Interviewer: An aspartate in a loop, near an isoleucine and flanked by helices, marks this site on a bacterial sulfurtransferase. The binder is a nanobody, and both chains are numbered sequentially.

The target: MSIIVNGKTINLDEEGFLVNLEDWDEDVAEHLAKNEGLEISTEHSLLIHKAREFYLEKQNTPSTREVIHMIADNLGQDPIVDRRSIDKYLYQLFPHGPDKQLAKLAGLPKPLPSDTEA

The starting nanobody: QVQLVESGGGLVQAGGTLKLSCAASGSIDYSLAMAWYRQAPGKQRELVASIFGPPIIKYADSVKGRFTISKDNAENTLYLRMNSLKPEDTAVYYCKAYVIPDYNIYPYWGQGTQVTVSS

Computed backbone of the complex, before any changes:
């Protein structure tokens, strides 16, 4: 399937992920967010950019656990929140699952299923 | 540059109420987290209350049920309403914010406001 953003045809797979990861920009991200019933907030943009930074460094889409670690590391050892509270926060931002929704909006490969790999 | 300015401290009798304010000066787009800390004479600084994201709120056990943290995003102001104050609440209270400029997270501290609770 495809969408048109700024006159450019953007190909998506059947789950709505980018087929060509090079097609991503902030306007594509906003279009994909609307398809998910989301409005991109400052917090969404923080997490999207952190996820893209992770991908450039590690060549893997971050898991929910890795997103929690990125947030916790940026807060240092400050006792402000526990990791379960961070998980609840992530699901408030990405109600259909932080792993999949964050990856989709950040233009990254979809996360692999955890129980099917060889 | 972000500056945090606390106000609302003072002298109060035990059982009294105070409301602390922390106003952000300068450019603050959004904070990922804001918190109140306190430091009593001769003691280490300790977390009193915090707000993380929309809104995950945490309190130290010693203030739970007596203190209420809140944030007014339109005023860029963090509040701490302190009820049923005790002499052991006597401390300098500090505001802390984790600010998100350019998708990096940076901590900022206020200068502190003195709270003194007489018996």

What holds them together?

Designer: Every structure and verdict on binding here comes from computation, with nothing measured. The target's Asp78 forms a salt bridge with the binder's Lys96 and hydrogen-bonds to its Tyr37 and Tyr98. Nearby, target Ile80 nestles against several binder side chains.

Interviewer: Take Tyr30→Asn and Leu32→Phe in CDR1, with Tyr103→Leu and Ile105→Val in CDR3.

Designer: On the target, Tyr30 touches Thr42, Leu32 touches Tyr89, and Ile105 meets Leu46 and Asn74. Tyr103 lies against Ser45 and His49, its backbone bonding to Lys50. The modelled interface deteriorates sharply. No reliable pose emerges, and no single edit can be blamed.

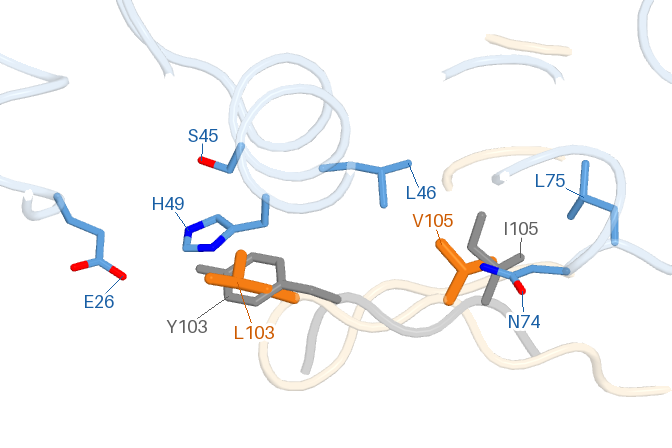
Tyr103→Leu and Ile105→Val near target Ser45, Leu46 and His49, with old side chains gray, new ones orange and target residues blue. The close-ups each come from a single predicted structure, whose polar contacts are dashed; the description keeps to bonds found in a majority of the models.

Interviewer: What about Leu32→Lys, Ala33→Val, Phe52→Asn and Pro54→Ile?

Designer: Leu32 and CDR2's Phe52 and Pro54 surround target Tyr89. Phe52 also reaches Val81 and Ile86, while Ala33 touches Ile80. Predicted affinity is far lower, with no dependable placement. Polar groups may suit this greasy patch poorly.

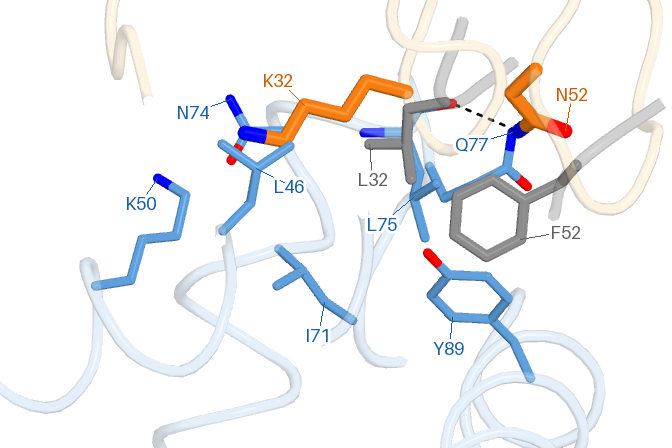
Phe52→Asn and Leu32→Lys near target Leu75 and Tyr89.

Interviewer: And Phe52→Tyr with Tyr103→Ser?

Designer: These change the ring beside target Ile86 and the one against His49. The pair is predicted to be damaging, and the pose becomes uncertain. Burying a hydroxyl or losing a broad ring could each be responsible.

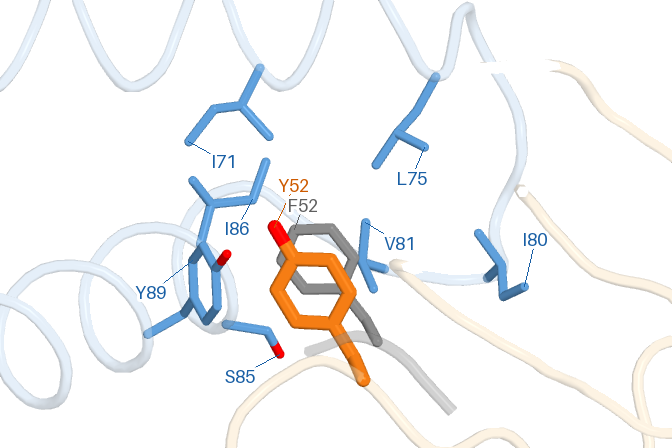
Phe52→Tyr among target Val81, Ile86 and Tyr89.

Interviewer: Suppose Phe52→Tyr comes with Tyr103→Ile.

Designer: The same contacts are at stake. By the model, this variant is much less likely to bind, and it has no trustworthy pose. Hydrophobic bulk at 103 is evidently insufficient alongside Tyr52.

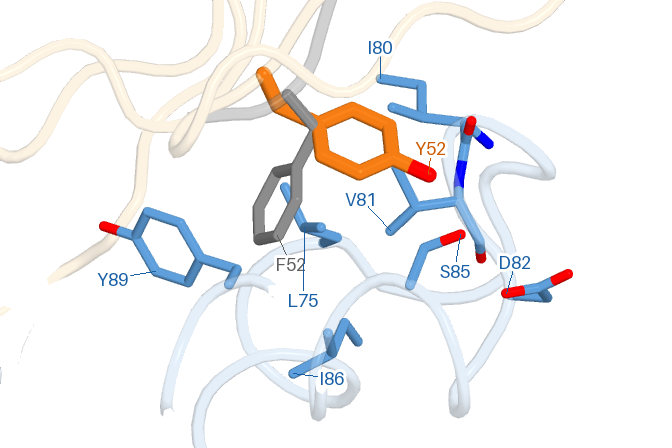
Phe52→Tyr, laid onto the earlier design's pose, near target Ile86 and Tyr89.

Interviewer: How about Tyr98→Asn and Ile100→Tyr in CDR3?

Designer: Tyr98 covers target Leu75, Asp78 and Ile80, hydrogen-bonding to Asp78 and the Leu75 backbone. Ile100 rests on Leu46. The modelled interface deteriorates, leaving the placement unresolved. Asparagine probably cannot cover what the ring does, though Tyr100 might also crowd its neighbours.

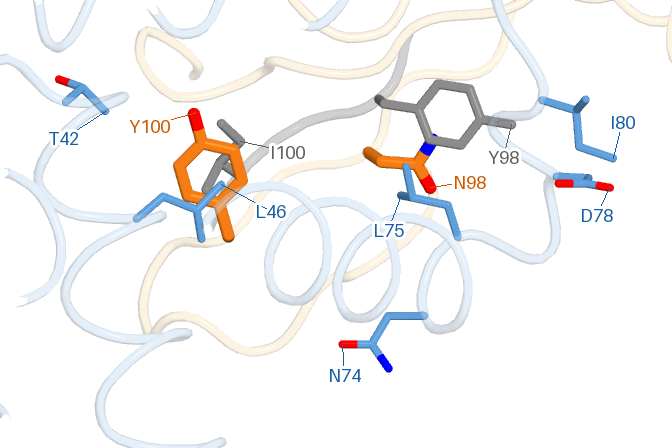
Tyr98→Asn and Ile100→Tyr near target Leu46, Leu75 and Asp78.

Interviewer: What do Ser50→His and Phe52→Asn do?

Designer: CDR2's Ser50 touches target Ile80 and bonds to its backbone, next to Phe52's hydrophobic patch. Predicted affinity is lower, without a settled pose. Histidine may be too large there, or asparagine too polar.

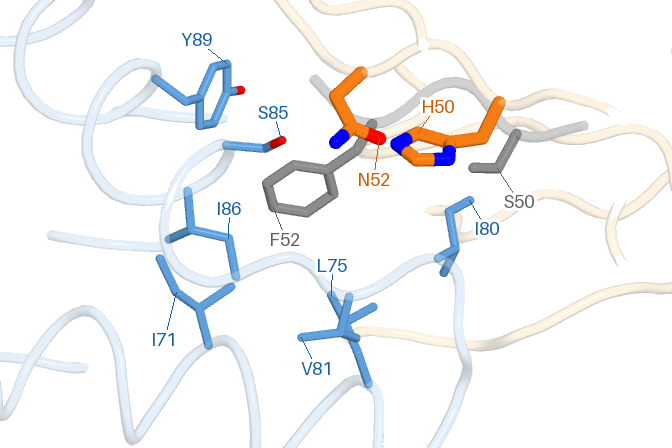
Phe52→Asn and Ser50→His near target Ile80, Ile86 and Tyr89.

Interviewer: And Tyr30→Glu with Ile100→Ser?

Designer: The old residues lean on target Thr42 and Leu46, respectively. This variant is less likely to bind, by the model, and cannot be placed reliably. Serine plausibly leaves Leu46 uncovered, but the glutamate's part is unknown.

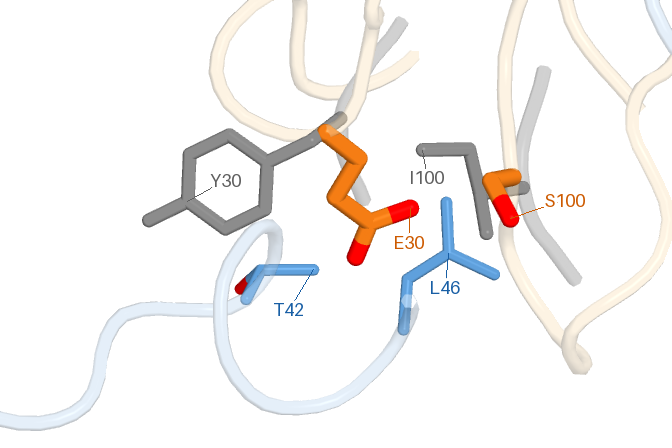
Ile100→Ser and Tyr30→Glu beside target Thr42 and Leu46.

Interviewer: What about Lys58→Asn alone?

Designer: Lys58, in CDR2, hydrogen-bonds to the backbone of target Pro79. The modelled interface improves, making this the running best. Asn58 only grazes Ser85, so the contacts hardly explain the gain. A shorter, neutral side chain may be cheaper to hold in place.

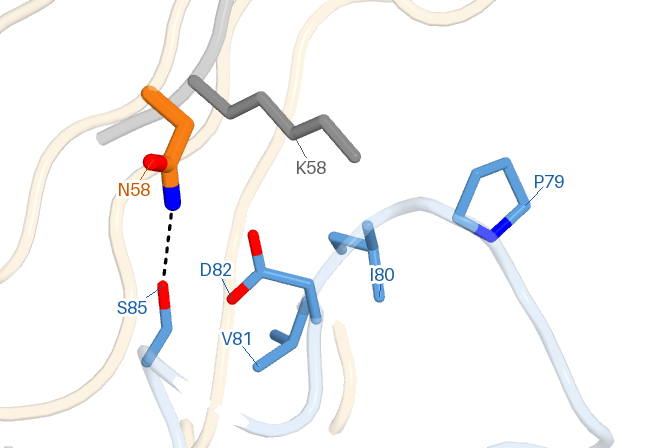
Lys58→Asn near target Pro79 and Ser85.

Interviewer: With Asn58 kept, how does Ile105→Val fare?

Designer: Ile105 sits against target Leu46 and Asn74. Trimming it is predicted to be severely damaging, and no convincing pose remains. In this background, the extra carbon may be needed for a snug fit.

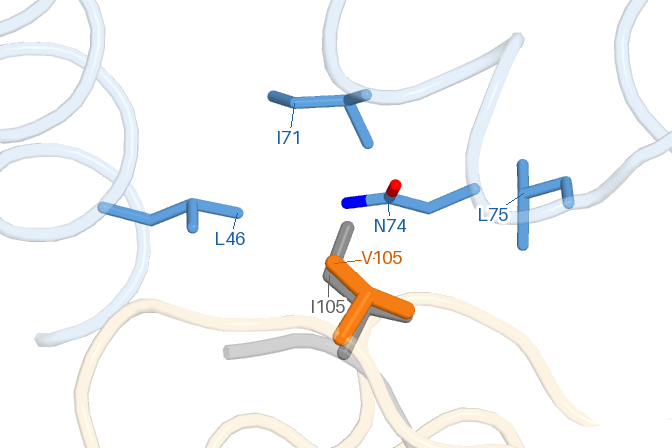
Ile105→Val near target Leu46 and Asn74.

Interviewer: Now Phe52→Leu, Pro55→Asn, Tyr98→Phe and Ile105→Val together?

Designer: Phe52 touches target Val81, Ser85, Ile86 and Tyr89, while CDR2's Pro55 has no lasting contact. Tyr98 and Ile105 sit as before. Predicted affinity is far higher, and all these edits enter the running best.

Leu52 keeps Ser85, Ile86 and Tyr89, and Asn55 hydrogen-bonds to Gln92. Phe98 covers the same residues without the hydroxyl's bonds, and Val105 retains Leu46 and Asn74. The binder's Leu32 gains Leu75, though its Ala35 contact and Ser50 bond with Ile80 disappear. The credit is shared, and valine's effect seems to depend on the other edits.

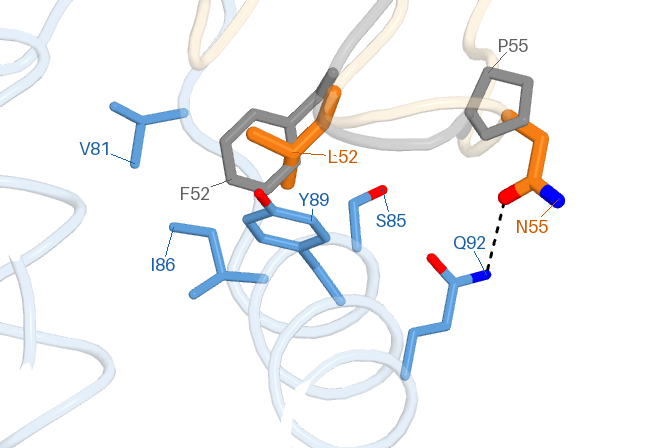
Phe52→Leu and Pro55→Asn near target Ile86, Tyr89 and Gln92.

Interviewer: What happens with Tyr30→Asn and Pro54→Lys?

Designer: Tyr30 rests against target Thr42, and Pro54 against Tyr89. The pair is predicted to be advantageous and joins the running best. Asn30 keeps its contact and adds a hydrogen bond to Thr42, while Lys54 finds no stable partner. The binder's Asn104 also bonds to target Lys50. These bonds may explain the gain, but neither edit is isolated.

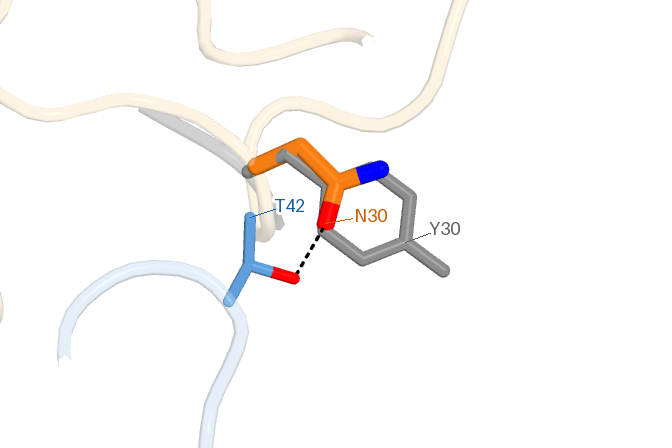
Tyr30→Asn beside target Thr42.

Interviewer: And Gly53→Asp in CDR2?

Designer: Gly53 just brushes target Glu43 and Tyr89. The modelled interface deteriorates greatly. Asp53 touches Tyr89 but brings its negative charge close to Glu43, so repulsion is the likely cause. Losing glycine's flexibility could contribute.

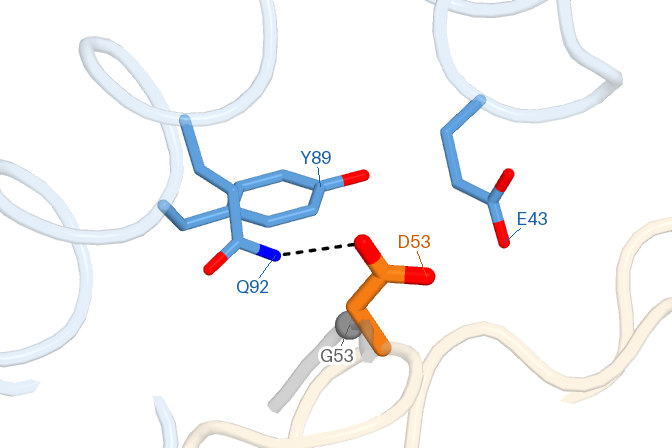
Gly53→Asp near target Glu43 and Tyr89.

Interviewer: Consider Leu32→Ile, Ser50→Asn, Gly53→Ser and Tyr103→Trp.

Designer: Leu32 spans target Leu75 and Tyr89, Ser50 touches Ile80, and Gly53 skims Glu43 and Tyr89. Tyr103 now hydrogen-bonds to Glu26 while lying on Ser45 and His49. By the model, binding is far less likely, with no credible pose. Added bulk or altered branching may disturb the fit.

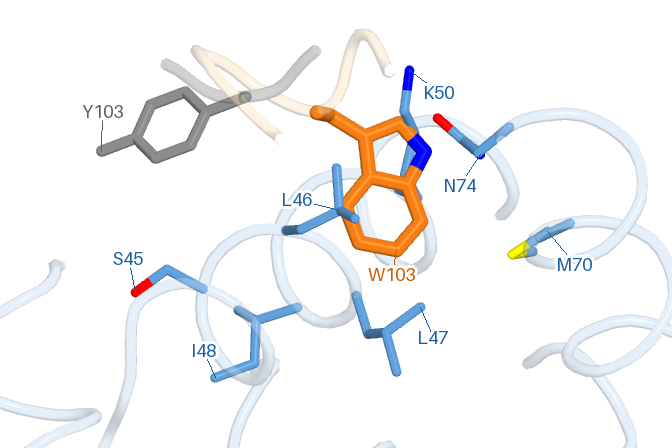
Tyr103→Trp, laid onto the earlier design's pose, near target Ser45, Leu46 and Lys50.

Interviewer: What of Asn30→Tyr and Val105→Ile?

Designer: Asn30 bonds to target Thr42, and Val105 meets Leu46 and Asn74. Restoring the originals lowers predicted affinity. Tyr30 scarcely reaches Thr42, while Ile105 keeps valine's partners. The binder's Leu47 and Phe98 lose Ile80, and Tyr103 loses its Glu26 bond, suggesting a shift across the interface.

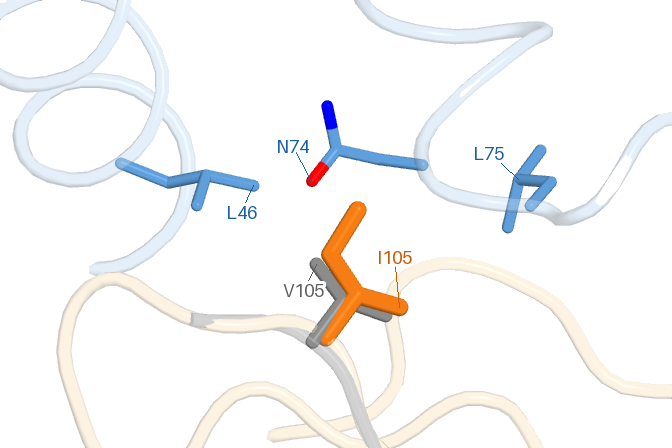
Val105→Ile near target Leu46 and Asn74.

Interviewer: And Leu52→Phe, Lys54→Pro, Phe98→Tyr and Val105→Ile?

Designer: Leu52 touches target Ser85, Ile86 and Tyr89, and Lys54 nothing consistently. Phe98 covers Leu75, Asp78 and Ile80, and Val105 meets Leu46 and Asn74. The combination is predicted to be damaging.

Phe52 trades Tyr89 for Leu75 and Ile80, Pro54 regains Tyr89, Tyr98 bonds to Asp78, and Ile105 keeps the same partners. However, the binder's Leu47 loses Ile80, and the bonds to target Glu26 and Lys50 vanish. Those losses may outweigh the local gains.

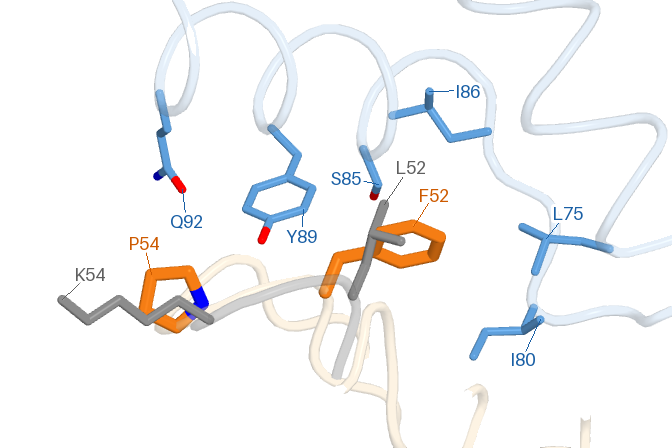
Leu52→Phe and Lys54→Pro near target Ile80, Ile86 and Tyr89.

Interviewer: How about Asn30→Ser, Ala33→Val, Ile56→Val and Asn58→Thr?

Designer: Asn30 bonds to target Thr42 and Asn58 now to Ser85, while Ala33 lightly touches Leu75 and Ile80. CDR2's Ile56 lies along Ser85, Lys88, Tyr89 and Gln92. The modelled interface deteriorates.

Thr58 keeps its bond and Val33 fits more closely. Binder Ser50 and Tyr103 regain backbone-mediated bonds, and Leu52 reaches Val81. But Ser30 touches Thr42 without bonding, Val56 loses Gln92, Leu47 loses Pro79, and Asn104 releases Lys50. Shorter reach at 30 and 56 may be part of the cost.

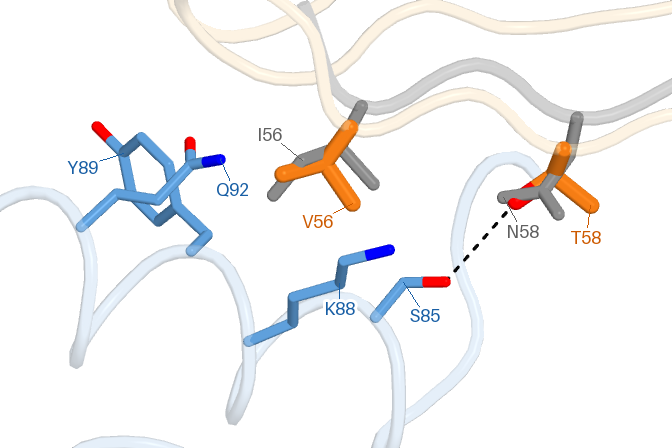
Ile56→Val and Asn58→Thr near target Ser85, Tyr89 and Gln92.

Interviewer: Which design comes out best overall?

Designer: The one carrying Tyr30→Asn, Phe52→Leu, Pro54→Lys, Pro55→Asn, Lys58→Asn, Tyr98→Phe and Ile105→Val. Its predicted affinity is far higher than the start's, and its interface is modelled with confidence.

Its sequence: QVQLVESGGGLVQAGGTLKLSCAASGSIDNSLAMAWYRQAPGKQRELVASILGKNIINYADSVKGRFTISKDNAENTLYLRMNSLKPEDTAVYYCKAFVIPDYNVYPYWGQGTQVTVSS

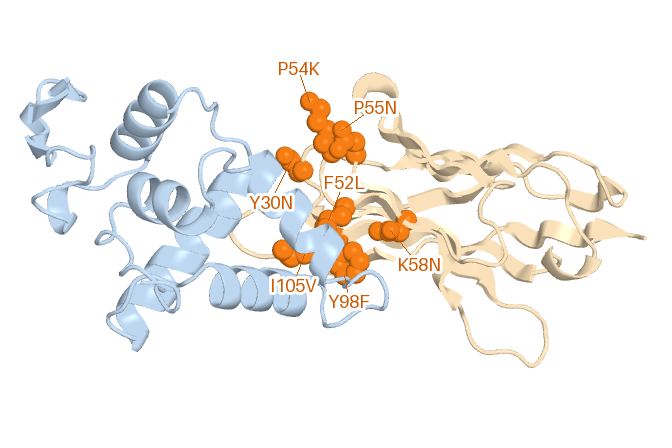
The whole final complex, with the target pale blue, the binder pale orange and side chains that differ from the start as orange spheres.

Interviewer: So what does this target want?

Designer: The predictions favor a hydrophobic centre, with binder Leu32, Leu47, Leu52, Ile56 and Phe98 covering target Leu75, Ile80, Ile86 and Tyr89. Binder Lys96 and Tyr37 engage Asp78, though neither is varied. Aliphatic side chains at 100 and 105 cover target Leu46, and tyrosine at 103 spans His49 and Glu26. Around the rim, neutral asparagines at 30, 55, 58 and 104 bond to target Thr42, Gln92, Ser85 and Lys50.

The clearest thing to avoid is negative charge at binder position 53, beside target Glu43. Combined edits also argue against polar side chains at 52, larger ones at 50, and replacing the rings at 98 or 103 with non-aromatic groups. Valine at 105 is favored only alongside its companion edits.